Side-chain replacements in a minibinder against human SETD9

The target is human SET domain-containing protein 9 (SETD9): MPGRLLRGLWQRWRRYKYRFVPWIALNLSHNPRTLRYVPEESKDKVISDEDVLGTLLKVFQALFLNDFNKQSEILSMLPESVKSKYQDLLAVEHQGVKLLENRHQQQSTFKPEEILYKTLGFSVAQATSSLISAGKGVFVTKGLVPKGAVVSMYPGTVYQKYEPIFFQSIGNPFIFRCLDGVLIDGNDKGISKVVYRSCNGRDRLGPLKMSDSTWLTSEIHNPLAVGQYVNNCSNDRAANVCYQEFDVPAVFPIELKQYLPNIAYSYDKQSPLRCVVLVALRDINQGEELFSNYYTIVS

The starting design is an 84-residue minibinder: KVRITIEGSDPLKIRQIIDRAIQIAESLGGEVGTEIRVEYSGDKHTFTVKITVEGLSEEDAQRFAEQIRKIAEQLGVKVEVTIE

Folding the sequences together gives this model.
Amino acid sequence: MPGRLLRGLWQRWRRYKYRFVPWIALNLSHNPRTLRYVPEESKDKVISDEDVLGTLLKVFQALFLNDFNKQSEILSMLPESVKSKYQDLLAVEHQGVKLLENRHQQQSTFKPEEILYKTLGFSVAQATSSLISAGKGVFVTKGLVPKGAVVSMYPGTVYQKYEPIFFQSIGNPFIFRCLDGVLIDGNDKGISKVVYRSCNGRDRLGPLKMSDSTWLTSEIHNPLAVGQYVNNCSNDRAANVCYQEFDVPAVFPIELKQYLPNIAYSYDKQSPLRCVVLVALRDINQGEELFSNYYTIVS
Amino acid sequence: KVRITIEGSDPLKIRQIIDRAIQIAESLGGEVGTEIRVEYSGDKHTFTVKITVEGLSEEDAQRFAEQIRKIAEQLGVKVEVTIE
């Protein structure tokens, strides 16, 4: 067979098959951050799913307890099996309200960044990148990040590979592609922001949110949810974090789901919710910027 | 409540209308809910997008609708805007 003719037909077939797929392929060649890709050699996990889960539960529990006054109202709407976990704290809260007559009791005393530091021994935040042209980056603001620690989460709306991500993908440098083709849209502006908030409102149980929407705002309640601003490594900036995929288990405490910075596009929950964490490849000192070993794939 | 239906074959122009609609609605204090549906007419390859905006006064809703119709006309994109 003429190799040149077959190559031409195969290129047409590749373009034709994407006619009914999200517009991601059209955007990959115009922006090196349009699609983030986990390399084949990274498919093995650096830390166990149990370690990821344990870290997230530890942080989310601390965030929940820090704001417990608001949480007692939410707990009243939940099954007794959930409320019983907090029975002692609910009793103290009732006594405190009865004994106190002024209205500046009952406020949270710590910012989320402080809770992160108290829980994990470090804190992170977004700021202007040390790379001249990169815009925002993510920095270790306090403490020391040990090798193997979960340091951040990649926020956004989660799409299964058959789900429509058309207009969200156009000119969007914050799309993360998982190894199995699951996509996470971490863009905090425009249609991506609207879609995430719409899904969050859809899944809401009264006052209880089934995901965190504050990563879309200037006041983030989950301080880990800044991963979309972690820049790629380069010749001059070696990677100090990697991405690791994590499926939220069915046993995940319902009262803590409000801190997950991810939400499924489809209401049908046939598949586990995919999250992506960033894991330290080495000890990372205070003041260092995070850089990932992730490469943008142009197809 | 304002409903916008956008129909066209150029996804970049449709995206411009979506972005402007979100920007204008938020500047007016409205809340945008959107569900993107792609419908193909055989040979036409047309996209249909629906957007809803809530929380606007009657006057703001009319102003919003007029601005969206104007932008769509400038881009040559078909738009239907209804106010409830």

The site on the target includes an aromatic pair, Phe166 and Phe167, and a helix bearing Ile191, Val194, Val195, Arg197 and Ser198, with Tyr18 and Tyr265 nearby. The binder faces it with its first helix and its second and third strands. All structures here are computed, and every statement about binding is a prediction from a modeled interface, not a measurement. Each mutant is made from, and compared with, the best design so far, called the baseline.

T34Y, on the binder's second strand, is predicted to be tolerated, without a clear gain. Thr34 rests against the target's Val194, whereas the tyrosine gives up that contact and makes a backbone hydrogen bond to target Ser198, as does the neighboring binder Glu35. The gains and the loss may cancel, and the baseline keeps threonine.

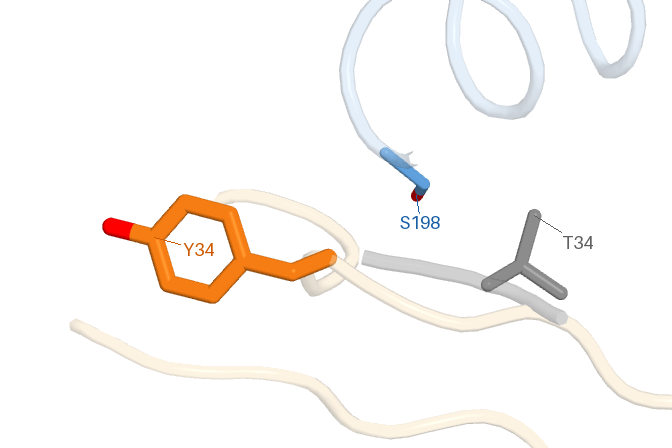
T34Y beside target Ser198, with the old binder laid onto the new pose, the old side chain gray, the new one orange and the target blue. Throughout, dashed lines are the polar contacts of just the one model drawn; some don't hold up in repeat predictions, and the text doesn't count them.

With F47I, on the third strand, predicted affinity decreases. Phe47 lies against the target's Trp23 and Phe167, and the mutant cannot be placed on the target with confidence. Perhaps the smaller, branched isoleucine fails to reach across these aromatic neighbors. Phenylalanine stays.

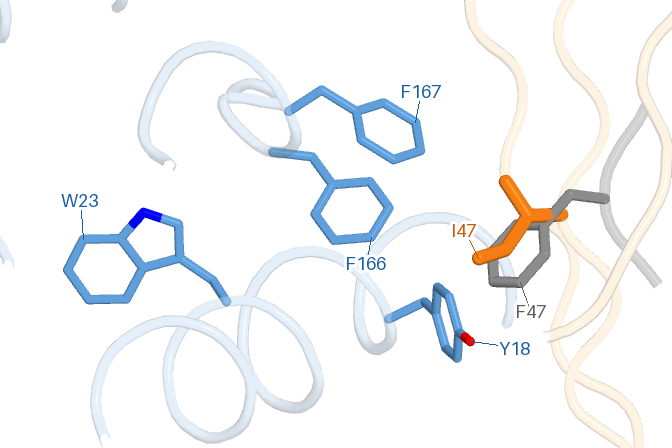
F47I with target Tyr18, Trp23, Phe166 and Phe167.

T34I is predicted to improve binding. Where threonine meets only Val194 on the target helix, isoleucine also reaches Ile191 and Val195 and adds a backbone hydrogen bond to Ser198. It retains the beta-branching that suits a strand while exchanging a hydroxyl for hydrocarbon, which probably matches this nonpolar patch better. This mutant becomes the baseline.

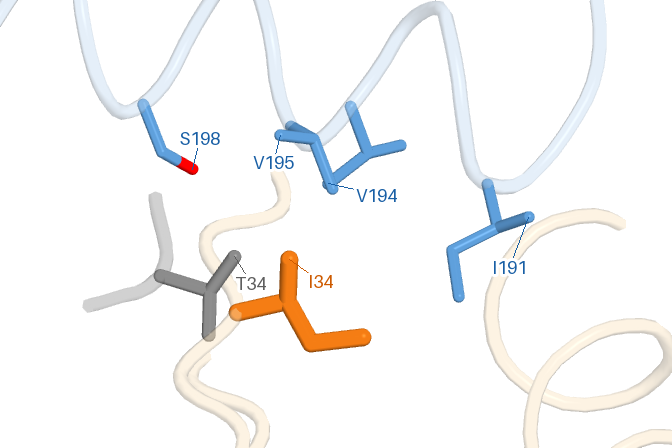
T34I with target Ile191, Val194, Val195 and Ser198.

Together, E26Y and I34V are predicted to be very damaging. Glu26, on the binder's first helix, only grazes the target's Lys193, Val194 and Arg197, and the mutant has no reliable modeled placement. Losing a negative charge near basic residues could matter, as could shortening Ile34, but the two effects cannot be separated. Neither replacement is kept.

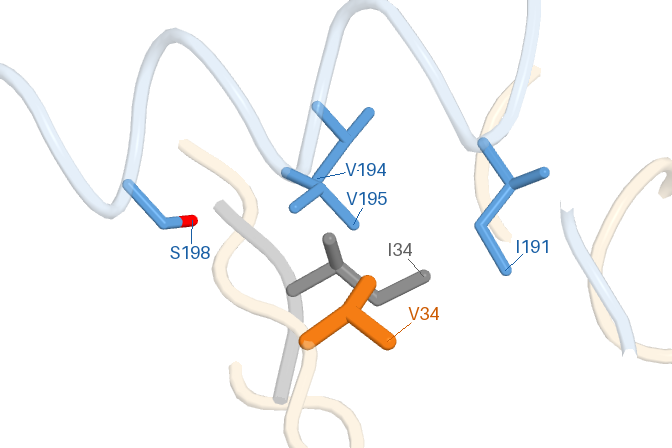
I34V with target Ile191, Val194, Val195 and Ser198.

Predicted affinity decreases sharply with I36S, on the second strand. Ile36 presses against the ring of target Phe167, while the serine mutant yields no trustworthy complex. A small polar side chain would likely leave that ring poorly covered, so the baseline retains isoleucine.

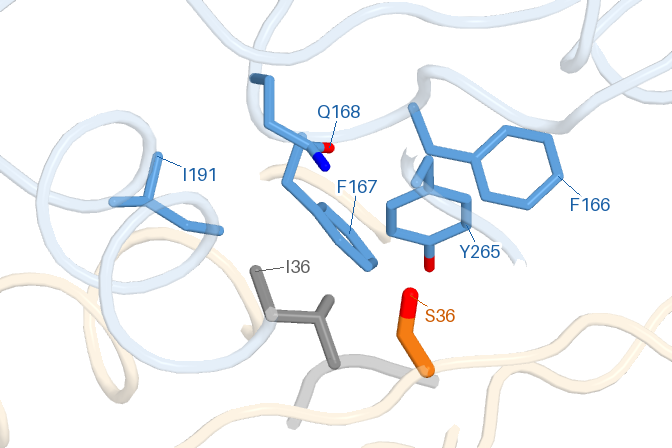
I36S with target Phe166, Phe167, Gln168, Ile191 and Tyr265.

The combination of I36H and H45F is predicted to be harmful. His36 still touches target Phe167, and Phe45, on the third strand, reaches the target's Tyr18 and Pro22, where His45 has no stable contact. However, the binder shifts, so that its Pro11 and Arg15 stop packing against Phe167 and its Ile34 leaves target Val195. Those losses may outweigh the new aromatic contact, and the pair is dropped.

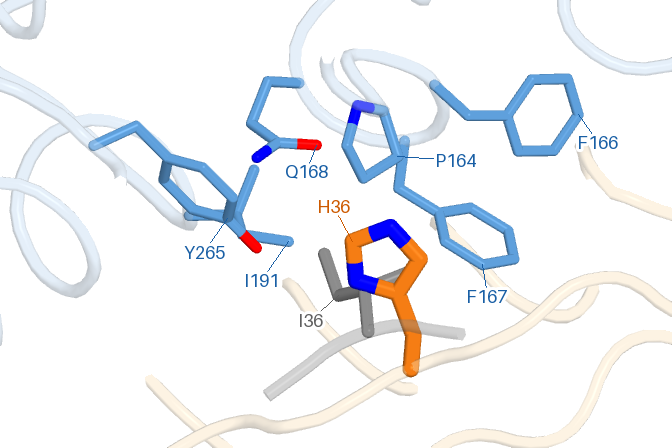
I36H with target Pro164, Phe166, Phe167, Gln168, Ile191 and Tyr265.

Pairing I18V with H45F leaves predicted affinity about level. Binder Phe45 again meets the target's Tyr18 and Pro22. On the binder's helix, Ile18 spans target Phe167 and Ile191, but the shorter valine reaches only Ile191, so a gain may offset a loss. The result also suggests that His36 is the likelier liability in the previous mutant. The baseline is unchanged.

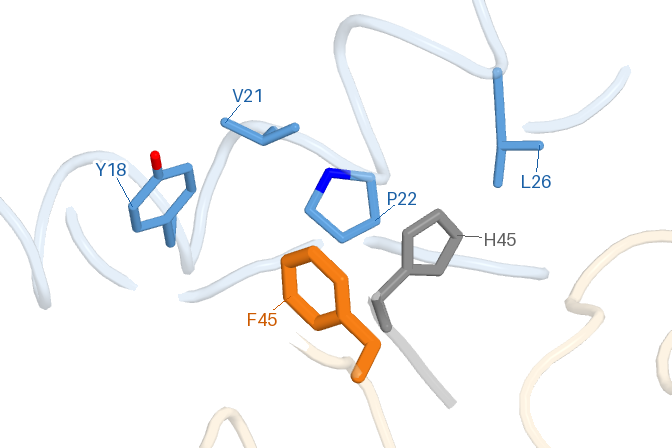
H45F with target Tyr18, Val21, Pro22 and Leu26.

H45W and F47W, made together, are predicted to be advantageous. Unlike histidine, Trp45 settles against the target's Arg14 and Tyr18, while Trp47 preserves the baseline's contacts with target Phe166 and Phe167. The binder shifts, bringing its Pro11 onto Phe166 and moving its Val38 from there to target Pro164. Broad indole rings plausibly suit this aromatic surface, although neither replacement can be credited alone. Both enter the baseline.

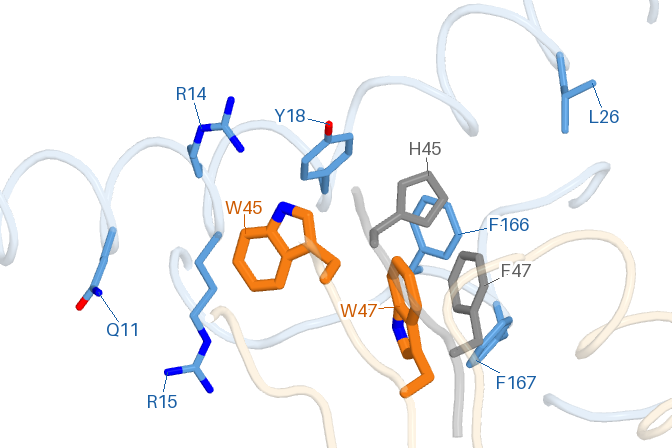
F47W and H45W with target Gln11, Arg14, Arg15, Tyr18, Leu26, Phe166 and Phe167.

R15I, on the first helix, is predicted to impair binding severely. The binder's Arg15 lies against target Phe167 and donates hydrogen bonds to the target backbone at Phe167 and Ile170. Isoleucine touches target Phe167 and Ile191, but its side chain cannot form hydrogen bonds. Nonpolar contact seems a poor substitute here, and arginine is retained.

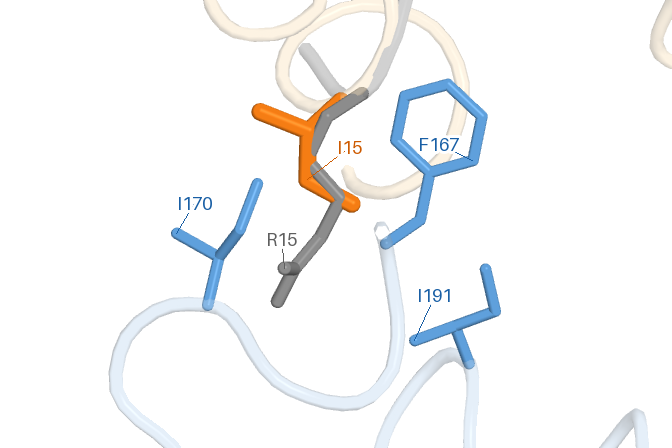
R15I with target Phe167, Ile170 and Ile191.

G33H, on the second strand, is predicted to be harmless but no real help. Like glycine, histidine only brushes the target's Val194 and Ser198. Among changes elsewhere, binder Glu26 gains a salt bridge to target Lys193 and binder Ile18 loses target Phe167, with no evident net benefit. Glycine remains in the baseline.

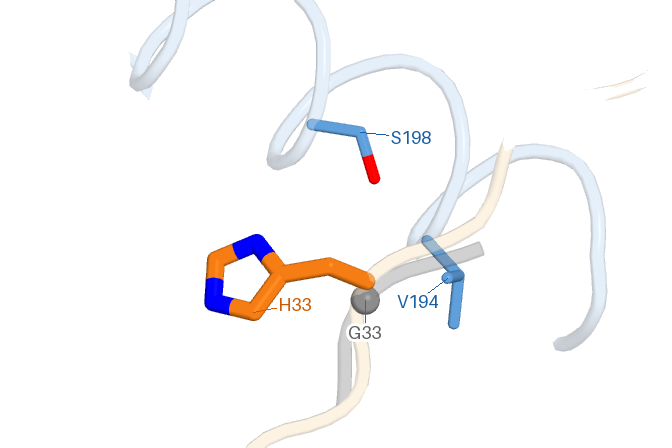
G33H with target Val194 and Ser198.

With G33Y, predicted affinity increases greatly. Tyrosine lies against the target's Arg197 and Ser198, engaging a surface that glycine hardly reaches. An aromatic ring can pack well along an arginine, and the neutral result for histidine suggests that the larger ring matters. Tyr33 is carried forward.

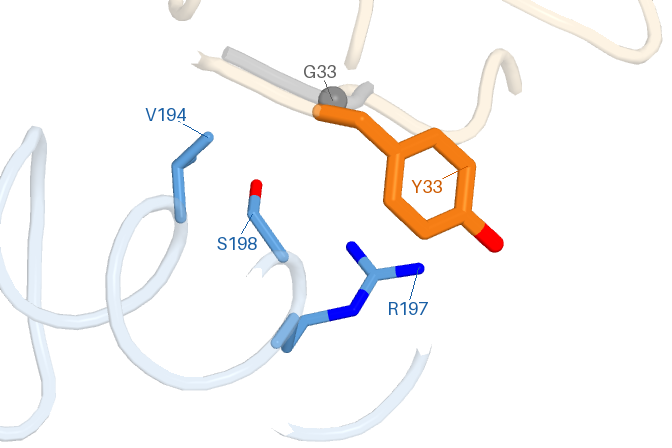
G33Y with target Val194, Arg197 and Ser198.

I34W is predicted to be strongly harmful. Tryptophan keeps all of isoleucine's partners and adds target Gln168. Elsewhere, though, the binder's Pro11, Val38 and Trp45 lose the target's Phe166, Pro164 and Tyr18, respectively, while its Pro11 and Leu12 pick up target Leu26. The bulky ring may fit only at the expense of the wider interface. The baseline keeps Ile34.

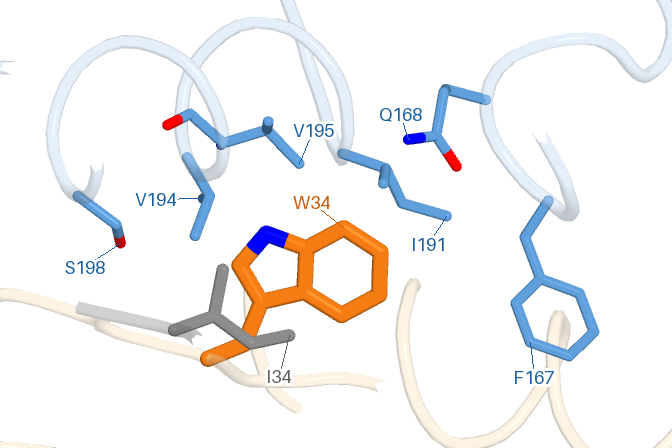
I34W with target Phe167, Gln168, Ile191, Val194, Val195 and Ser198.

Combining I36H with W45Y brings a large decrease in predicted affinity. His36 keeps isoleucine's contacts and adds hydrogen bonds to the target's Gln168 and Tyr265, and Tyr45 meets target Phe166 instead of Tyr18. Meanwhile, binder Arg15 loses its bond to the target's Ile170 backbone, and binder Tyr33 leaves target Ser198. The new bonds apparently fail to compensate, but either replacement could be responsible. Both are discarded.

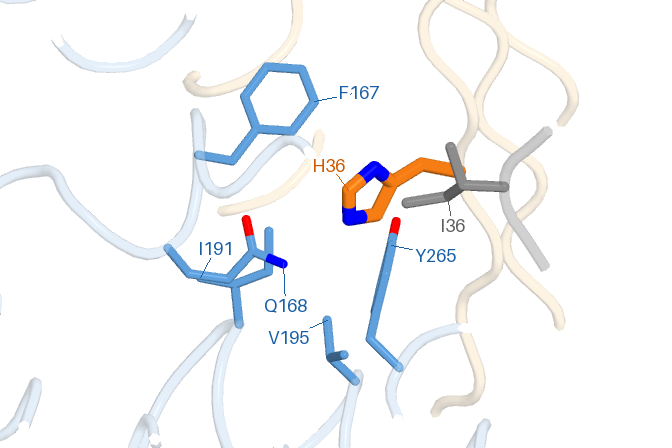
I36H with target Phe167, Gln168, Ile191, Val195 and Tyr265.

I36L is predicted to be tolerated, with little change either way. Leucine preserves the packing against target Phe167 and the backbone hydrogen bond to target Tyr265, and it also reaches target Ile191. Set beside serine, this suggests that nonpolar bulk matters more here than exact branching. The baseline stands.

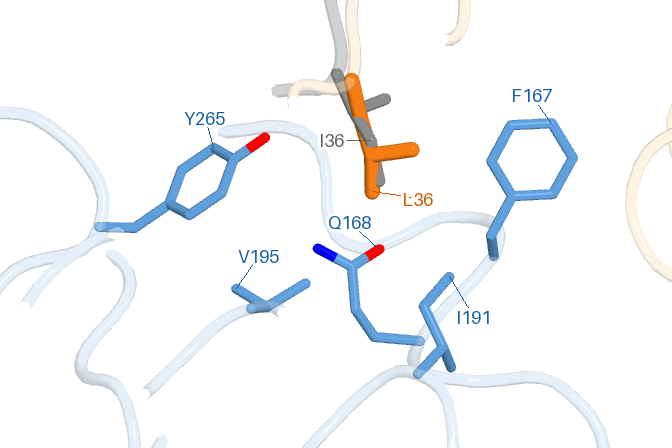
I36L with target Phe167, Gln168, Ile191, Val195 and Tyr265.

The best design of the series carries G33Y, T34I, H45W and F47W, and is predicted to bind far better than the start: KVRITIEGSDPLKIRQIIDRAIQIAESLGGEVYIEIRVEYSGDKWTWTVKITVEGLSEEDAQRFAEQIRKIAEQLGVKVEVTIE

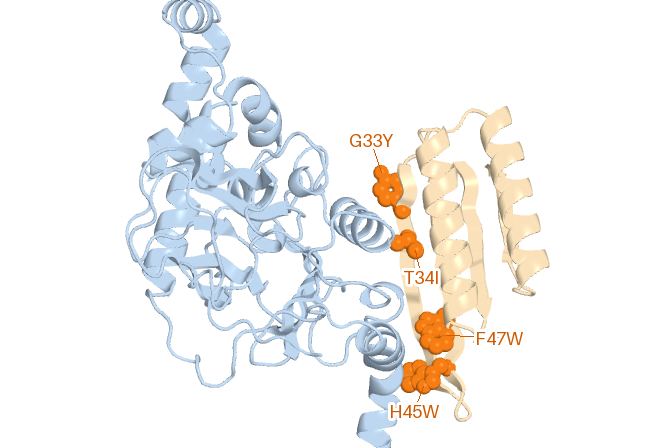
The whole final complex, with the target pale blue, the binder pale orange and the side chains that differ from the start as orange spheres.

The predictions favor a binder that surrounds the target's Phe167 with nonpolar side chains, here Pro11, Ile14, Ile18, isoleucine or leucine at position 36, and a large aromatic at 47. They also favor binder Arg15, which hydrogen-bonds to the adjacent target backbone. Along the target helix from Ile191 to Ser198, the preferred binder residues are isoleucine at 34 and tyrosine at 33, accompanied by Ile22 and Val32. Tryptophan at 45, favored together with Trp47, extends the interface to target Tyr18.

The replacements to avoid, by the same predictions, are isoleucine at 15 or 47, tryptophan at 34 and serine at 36. Histidine at 36 is suspect too, though it appears only in double mutants, and the E26Y and I34V pair is disfavored as a whole. Added contacts appear most useful when the existing packing and hydrogen bonds largely survive.